The target was the metal-sulfur cluster assembly factor from Latescibacteria bacterium.

Target sequence: MGKDKRNLGDLRHRVLERLKGVQDPELKTDVVSLGLIRELSVDEGGRVHIVFRPTSPLCPLAFKIALDIREAAEEVEGVREVEVEAVDFLWANQLRAFLKGAREDGLT

Starting minibinder sequence: GYSRRQRRFFRRSRRFIRENFSEELADFFEEYVSDEERAREFRREAREILYEMTGIEYSDESFWEPSNIGIVAIAAAELYRRKKAQ

The predicted pose of the binder on its target:
């Protein structure tokens, strides 16, 4: 009970720390420091859900940032599956489809 | 001719555009990637558009990276919008 809760808090923290290595390519600053990570949740099955807000609703770089976020989170020990979503983004649905297709086609 | 990697990129990009943007844009994209000369022109124009939008200069080689399919689709949409407005 308390052991499982501590483990989830530790996993969430480790994912967040790894996300500090993900840079916004335009601003050359990490996505955590920029405040782009709006939600980060983990569960006991190692499933991670991340919601980020691109710096603008029209920024095509959101696609690269989302891939980088997923790759970084997937590298954390204990993570089995990562879902990344964008909010306040014109192409949020297309991004969701892209990330699904990228995994099926062997991209990171 | 196109390499196996390049042909895969074009097929995946066209499919992604058709499924997630529009048939009209997919047809436009197909015209631009029908042969290597047209594809080079598209990449040049797309890089200019992406530089305008992001400040990032993409190399010609980066346009074959599967991770760029979404960015390429957005550049195609903007290029199409510009040509339609003429």
């Amino acid at each position: 009970m308390g052991k499982d809760k501590r483990n989830l808090g530790d996993l969430r923290h480790r994912v967040l720390e790894r996300l500090k290595g993900v840079q916004d390519p335009e601003l050359k600053t990490d996505v955590v420091s920029l405040g782009l990570i709006r939600e980060l949740s983990v569960d006991e099955g190692g499933r991670v859900h991340i919601v980020f807000r691109p710096t603008s609703p029209l920024c095509p770089l959101a696609f690269k940032i989302a891939l980088d976020i997923r790759e970084a989170a997937e590298e954390v020990e204990g993570v089995r599956e990562v879902e990344v979503e964008a909010v306040d983004f014109l192409w949020a649905n297309q991004l969701r489809a892209f990330l699904k297709g990228a995994r099926e086609d062997g991209l990171t | 001719g196109y390499s196996r990697r390049q042909r895969r990129f074009f097929r995946r990009s066209r499919r992604f555009i058709r499924e997630n943007f529009s048939e009209e844009l997919a047809d436009f994209f197909e015209e631009y990637v029908s042969d290597e000369e047209r594809a080079r022109e598209f990449r040049r124009e797309a890089r200019e558009i992406l530089y305008e939008m992001t400040g990032i200069e993409y190399s010609d080689e980066s346009f074959w990276e599967p991770s760029n399919i979404g960015i390429v689709a957005i550049a195609a949409a903007e290029l199409y919008r510009r040509k339609k407005a003429q």

All structures and binding changes described here were predicted by computer, not measured.

In trial 1, the Met53→Glu + Ile56→Glu variant was predicted to lose much of its affinity for the target. Met53, in the binder's third helix, had packed against target Pro60, and Ile56, in the following loop, against target Pro25 and Leu61. No reliable complex emerged for the variant. Placing negative charges against these nonpolar side chains was presumably costly, although the share of each substitution could not be separated. The starting design was retained.

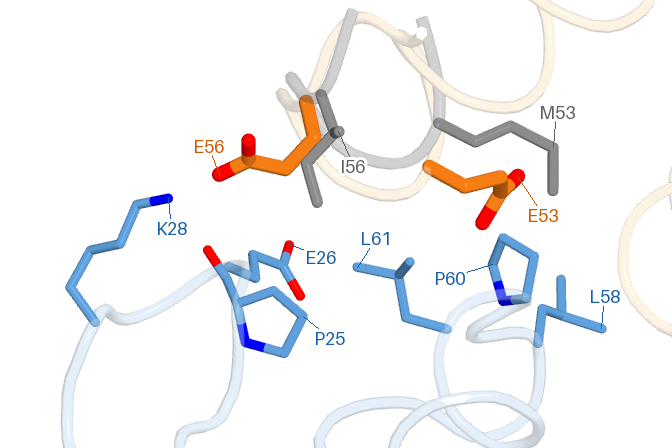
Met53→Glu + Ile56→Glu near target Pro25, Pro60 and Leu61, with old side chains in gray, new ones in orange and target residues in blue. Dashes in these pictures mark polar contacts in a single prediction; the text counts only contacts that most of the models share.

In trial 2, the Leu50→Tyr + Ile74→Met variant was modelled as binding far less strongly. Binder Leu50, in the third helix, had rested on target Pro60, while Ile74, in the fourth, had met target Pro60, Phe63 and Trp91. The variant could not be placed on the target with confidence. A bulky ring or a longer, more flexible chain may have disrupted the fit around Pro60, and the pair was discarded.

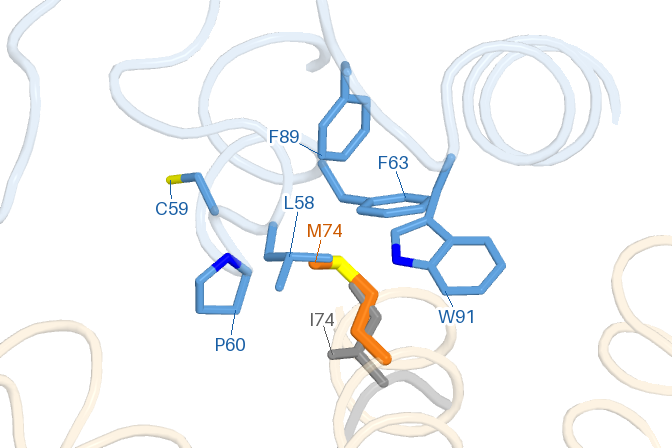
Ile74→Met beside target Pro60, Phe63 and Trp91.

In trial 3, Arg15→Leu left the binder holding the target less tightly in the prediction, and it was not kept. Neither side chain at this position in the first helix made a consistent contact with the target, so the contacts did not explain the decline.

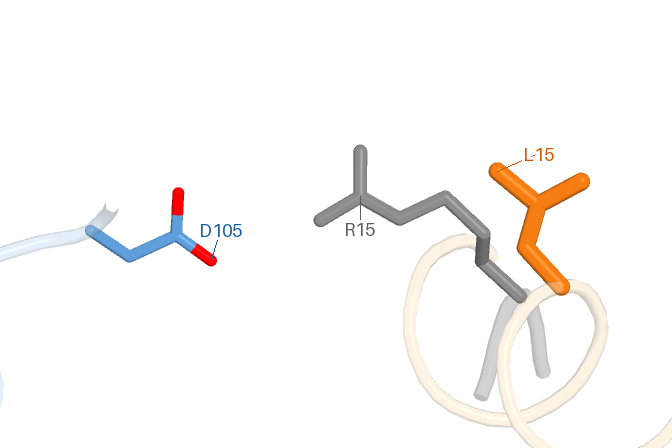
Arg15→Leu, shown with target Asp105.

In trial 4, the Ile71→Thr variant was expected to keep roughly the affinity of the starting design. Ile71, in the binder's fourth helix, had packed against target Pro60. Threonine preserved that contact and added a hydrogen bond to the proline's backbone. Elsewhere, binder Ser67 gained contact with target Lys64, while binder Ile56 lost contact with target Leu61. The new bond may simply have offset the smaller nonpolar surface. With no clear advantage to threonine, isoleucine stayed.

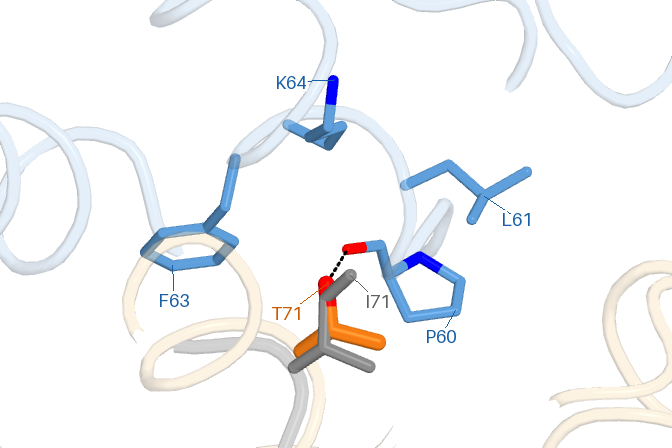
Ile71→Thr near target Pro60, Leu61 and Lys64.

In trial 5, the Phe21→Leu variant was predicted to bind much more weakly and was set aside. Phe21, in the binder's first helix, had lain against target Trp91 and Gln94, whereas the leucine variant had no dependable bound structure. Because leucine is also hydrophobic, the result suggested that the site needed the reach or flat face of the aromatic ring.

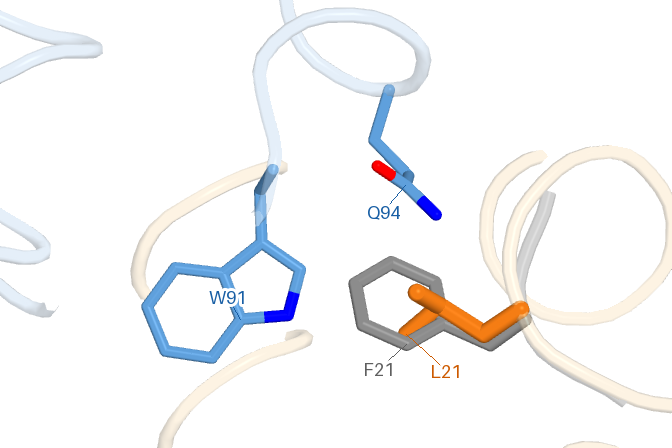
Phe21→Leu beside target Trp91 and Gln94, with the variant superimposed on the earlier design's pose.

In trial 6, Ile74→Asp left the modelled binding far looser. The binder's isoleucine had nestled against target Pro60, Phe63 and Trp91, and with aspartate the arrangement of the two proteins became uncertain. A carboxylate buried among these rings would give up its surrounding water without finding a compensating charge, a likely reason for the loss. The substitution was dropped.

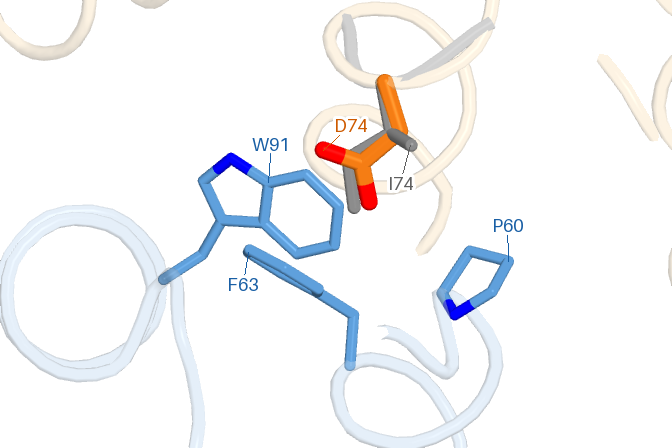
Ile74→Asp among target Pro60, Phe63 and Trp91, with the variant overlaid on the earlier design's pose.

In trial 7, the Ile74→Val variant was predicted to gain affinity for the target. Valine touched the same target residues as isoleucine: Pro60, Phe63 and Trp91. It is likewise nonpolar and branched at the β-carbon, but has one carbon fewer, so it may have fitted a tight space more comfortably. This variant became the best design so far.

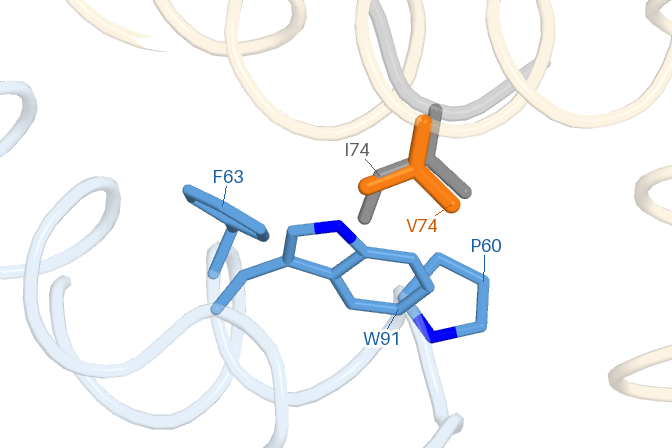
Ile74→Val against target Pro60, Phe63 and Trp91.

In trial 8, the Tyr2→Phe + Glu23→Asp + Arg47→Ala variant was computed to bind more strongly than the best design so far. These binder positions lay in the N-terminal loop, the second helix and the third helix, respectively, and none engaged the target consistently before or after. The contacts therefore offered no explanation, and no single substitution could be credited. All three were carried forward with Val74.

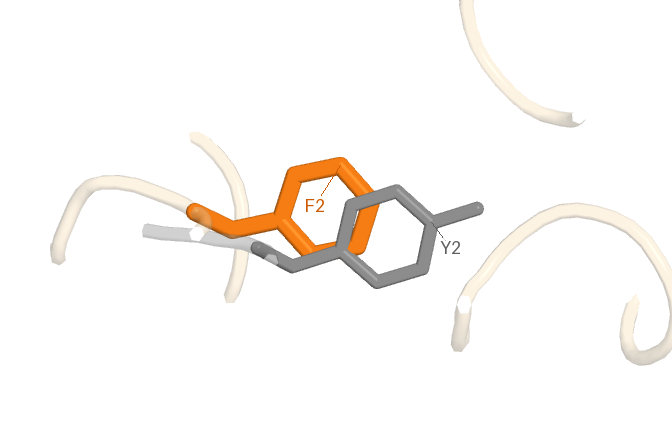
Tyr2→Phe, with no target residue near enough to be drawn.

In trial 9, Arg12→Phe + Ile56→Glu greatly loosened the predicted hold on the target. Arg12, in the binder's first helix, had packed against target Asp105 and Leu107 and formed a salt bridge with the aspartate. Binder Ile56 had touched target Pro25 and Leu61. The variant gave no trustworthy complex. Phenylalanine could not supply the salt bridge, and glutamate again brought charge to a nonpolar patch, so either might have been responsible. Neither was adopted.

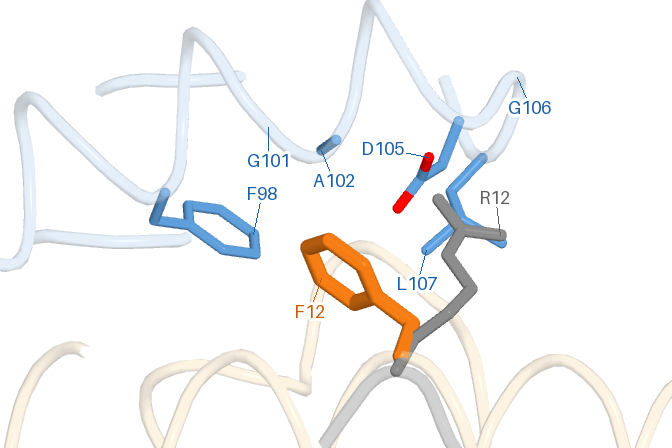
Arg12→Phe near target Asp105 and Leu107.

In trial 10, the Phe16→Gln variant was expected to suffer a large loss of affinity. Phe16, in the binder's first helix, had packed against Gln94, Ala97 and Phe98 on a target helix. With glutamine, the binding geometry could not be established. A flexible, polar amide was probably a poor replacement for a broad hydrophobic ring on this surface, and phenylalanine was retained.

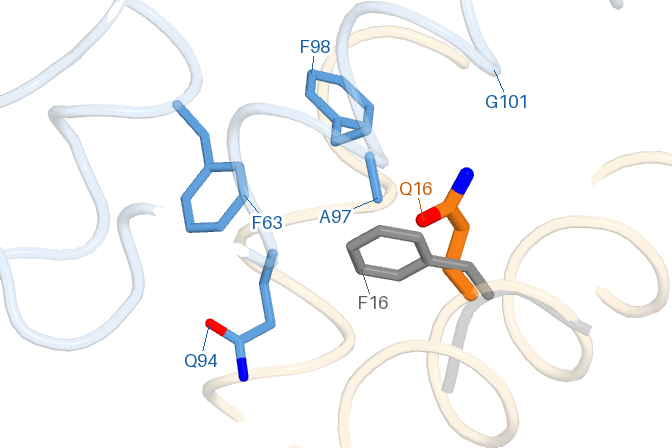
Phe16→Gln beside target Gln94, Ala97 and Phe98, with the variant superimposed on the earlier design's pose.

In trial 11, the Phe16→Ala + Ile56→Leu variant was modelled as binding far less strongly and was rejected. Alanine removed the ring that had covered target Gln94, Ala97 and Phe98, while leucine reshaped the side chain that had met target Pro25 and Leu61. No convincing complex remained. In light of trial 10, losing the ring was a plausible cause, but the effect of Leu56 alone was unknown.

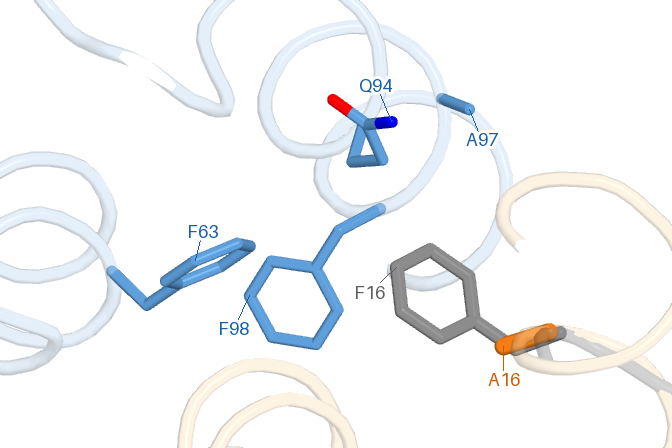
Phe16→Ala near target Gln94, Ala97 and Phe98, with the variant overlaid on the earlier design's pose.

In trial 12, Tyr58→Phe + Pro66→Gly left the binder gripping the target more tightly in the prediction. At binder loop position 58, both rings only grazed target Leu61. Pro66, in the fourth helix, had brushed target Phe98 and Leu107, whereas glycine brushed only Phe98. Binder Ile56 also lost its contact with target Leu61. These contacts did not account for the gain, though removing a hydroxyl or freeing the backbone might have helped the binder settle. Both substitutions entered the best design so far.

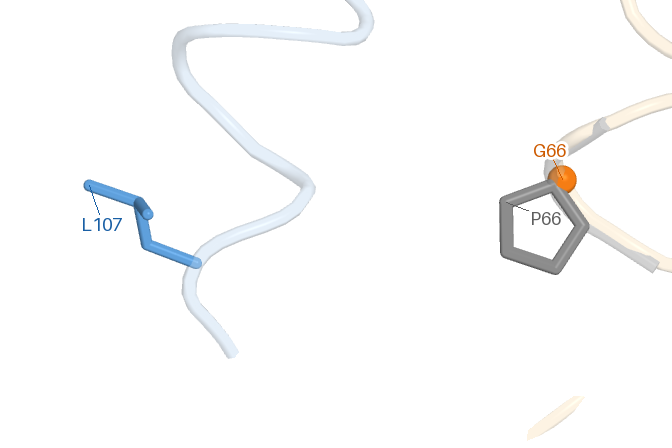
Pro66→Gly, shown with target Leu107.

In trial 13, the Val74→Thr variant was predicted to lose a great deal of affinity. Threonine still packed against target Phe63 and Trp91 but no longer against Pro60. It has nearly the shape of valine, with a hydroxyl in place of a methyl group, so polarity was the likely problem, as with aspartate earlier. Threonine had been tolerated at binder position 71, but there it had found a hydrogen-bond partner. Val74 stayed.

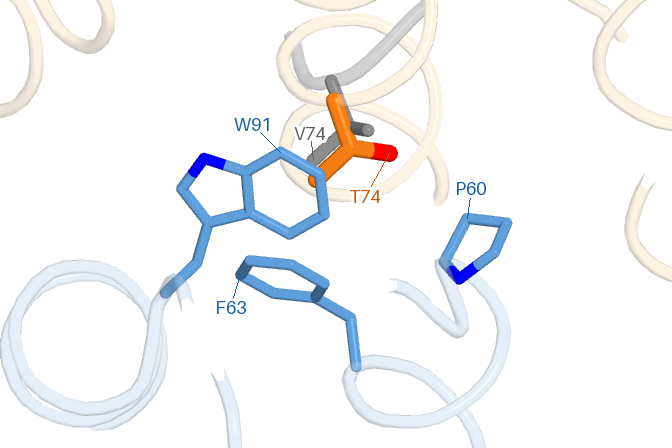
Val74→Thr among target Pro60, Phe63 and Trp91.

In trial 14, the Thr54→His variant was computed to bind less strongly. Thr54, in the binder's third helix, had packed against target Pro60 and Leu61, whereas histidine lay against Leu58, Cys59 and Pro60. Binder Ile56 regained target Leu61, but binder Leu50 and Met53 both lost Pro60. The larger ring seemed to have won its new contacts at the expense of its neighbors' packing, and it was not carried forward.

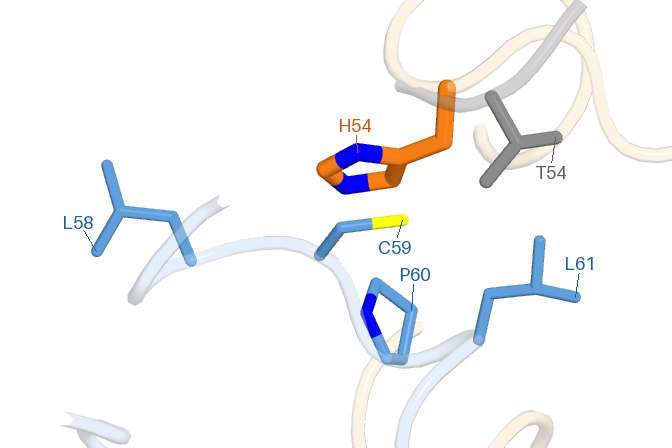
Thr54→His beside target Leu58, Cys59, Pro60 and Leu61.

In trial 15, Arg12→Gln + Gly66→Tyr left the predicted binding much weaker. Glutamine made only glancing contact with target Asp105, and the arginine's salt bridge was gone. Tyrosine, replacing a glycine that had skimmed target Phe98, packed against target Ala102, Asp105 and Leu107 and hydrogen-bonded to Asp105. These additions may have failed to repay the lost charge pair, or the ring may itself have strained the fit. The pair was discarded.

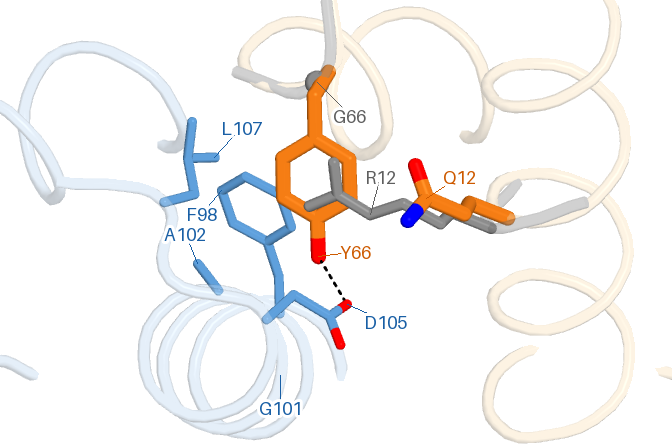
Arg12→Gln + Gly66→Tyr around target Phe98, Ala102, Asp105 and Leu107.

In trial 16, the Arg12→Ala + Gly70→Trp variant was expected to lose much of its affinity and was not kept. Alanine could not form the salt bridge to target Asp105. Gly70, in the binder's fourth helix, had lightly touched target Phe63 and Phe98, where there may have been no room for tryptophan. No reliable complex was obtained, and the two effects could not be distinguished.

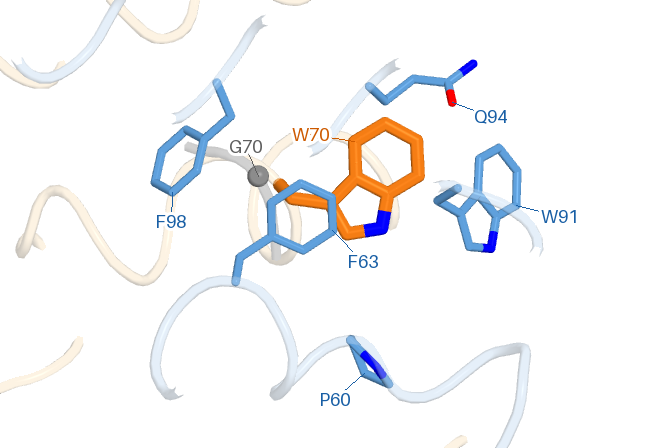
Gly70→Trp near target Phe63, Trp91 and Phe98.

The best design overall was that of trial 12, carrying Tyr2→Phe + Glu23→Asp + Arg47→Ala + Tyr58→Phe + Pro66→Gly + Ile74→Val. Its interface was modelled with confidence, and it was predicted to bind far more strongly than the starting design.

Final sequence: GFSRRQRRFFRRSRRFIRENFSDELADFFEEYVSDEERAREFRREAAEILYEMTGIEFSDESFWEGSNIGIVAVAAAELYRRKKAQ

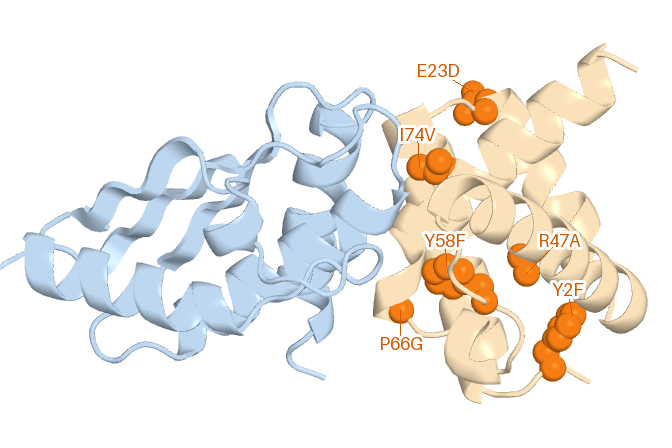
The whole final complex, with the target in pale blue, the binder in pale orange and side chains differing from the start as orange spheres.

The predictions favored a close-fitting, largely nonpolar surface around target Pro60, supplied by binder Leu50, Met53, Thr54, Ile71 and Val74. Position 74, which also met target Phe63 and Trp91, did best with a small, branched hydrophobic side chain, while position 71 accepted a hydrogen-bonding threonine. Aromatic rings were favored at binder Phe16, against target Gln94, Ala97 and Phe98, and at Phe21, against Trp91 and Gln94. Binder Asn20 added a backbone hydrogen bond with target Gln94, and Ile69 packed against target Phe98. A positive charge at binder position 12, paired with target Asp105, also appeared worth keeping, although it was never replaced alone.

The predictions disfavored polar side chains at binder position 74, loss of the ring at 16 or 21, histidine at 54 and, for reasons unseen in the contacts, leucine at 15. Acidic residues at 53 and 56 and large rings at 50, 66 and 70 also fared poorly, but were tried only in combinations. Overall, the predictions favored preserving the snug hydrophobic fit over reaching for new contacts with larger side chains.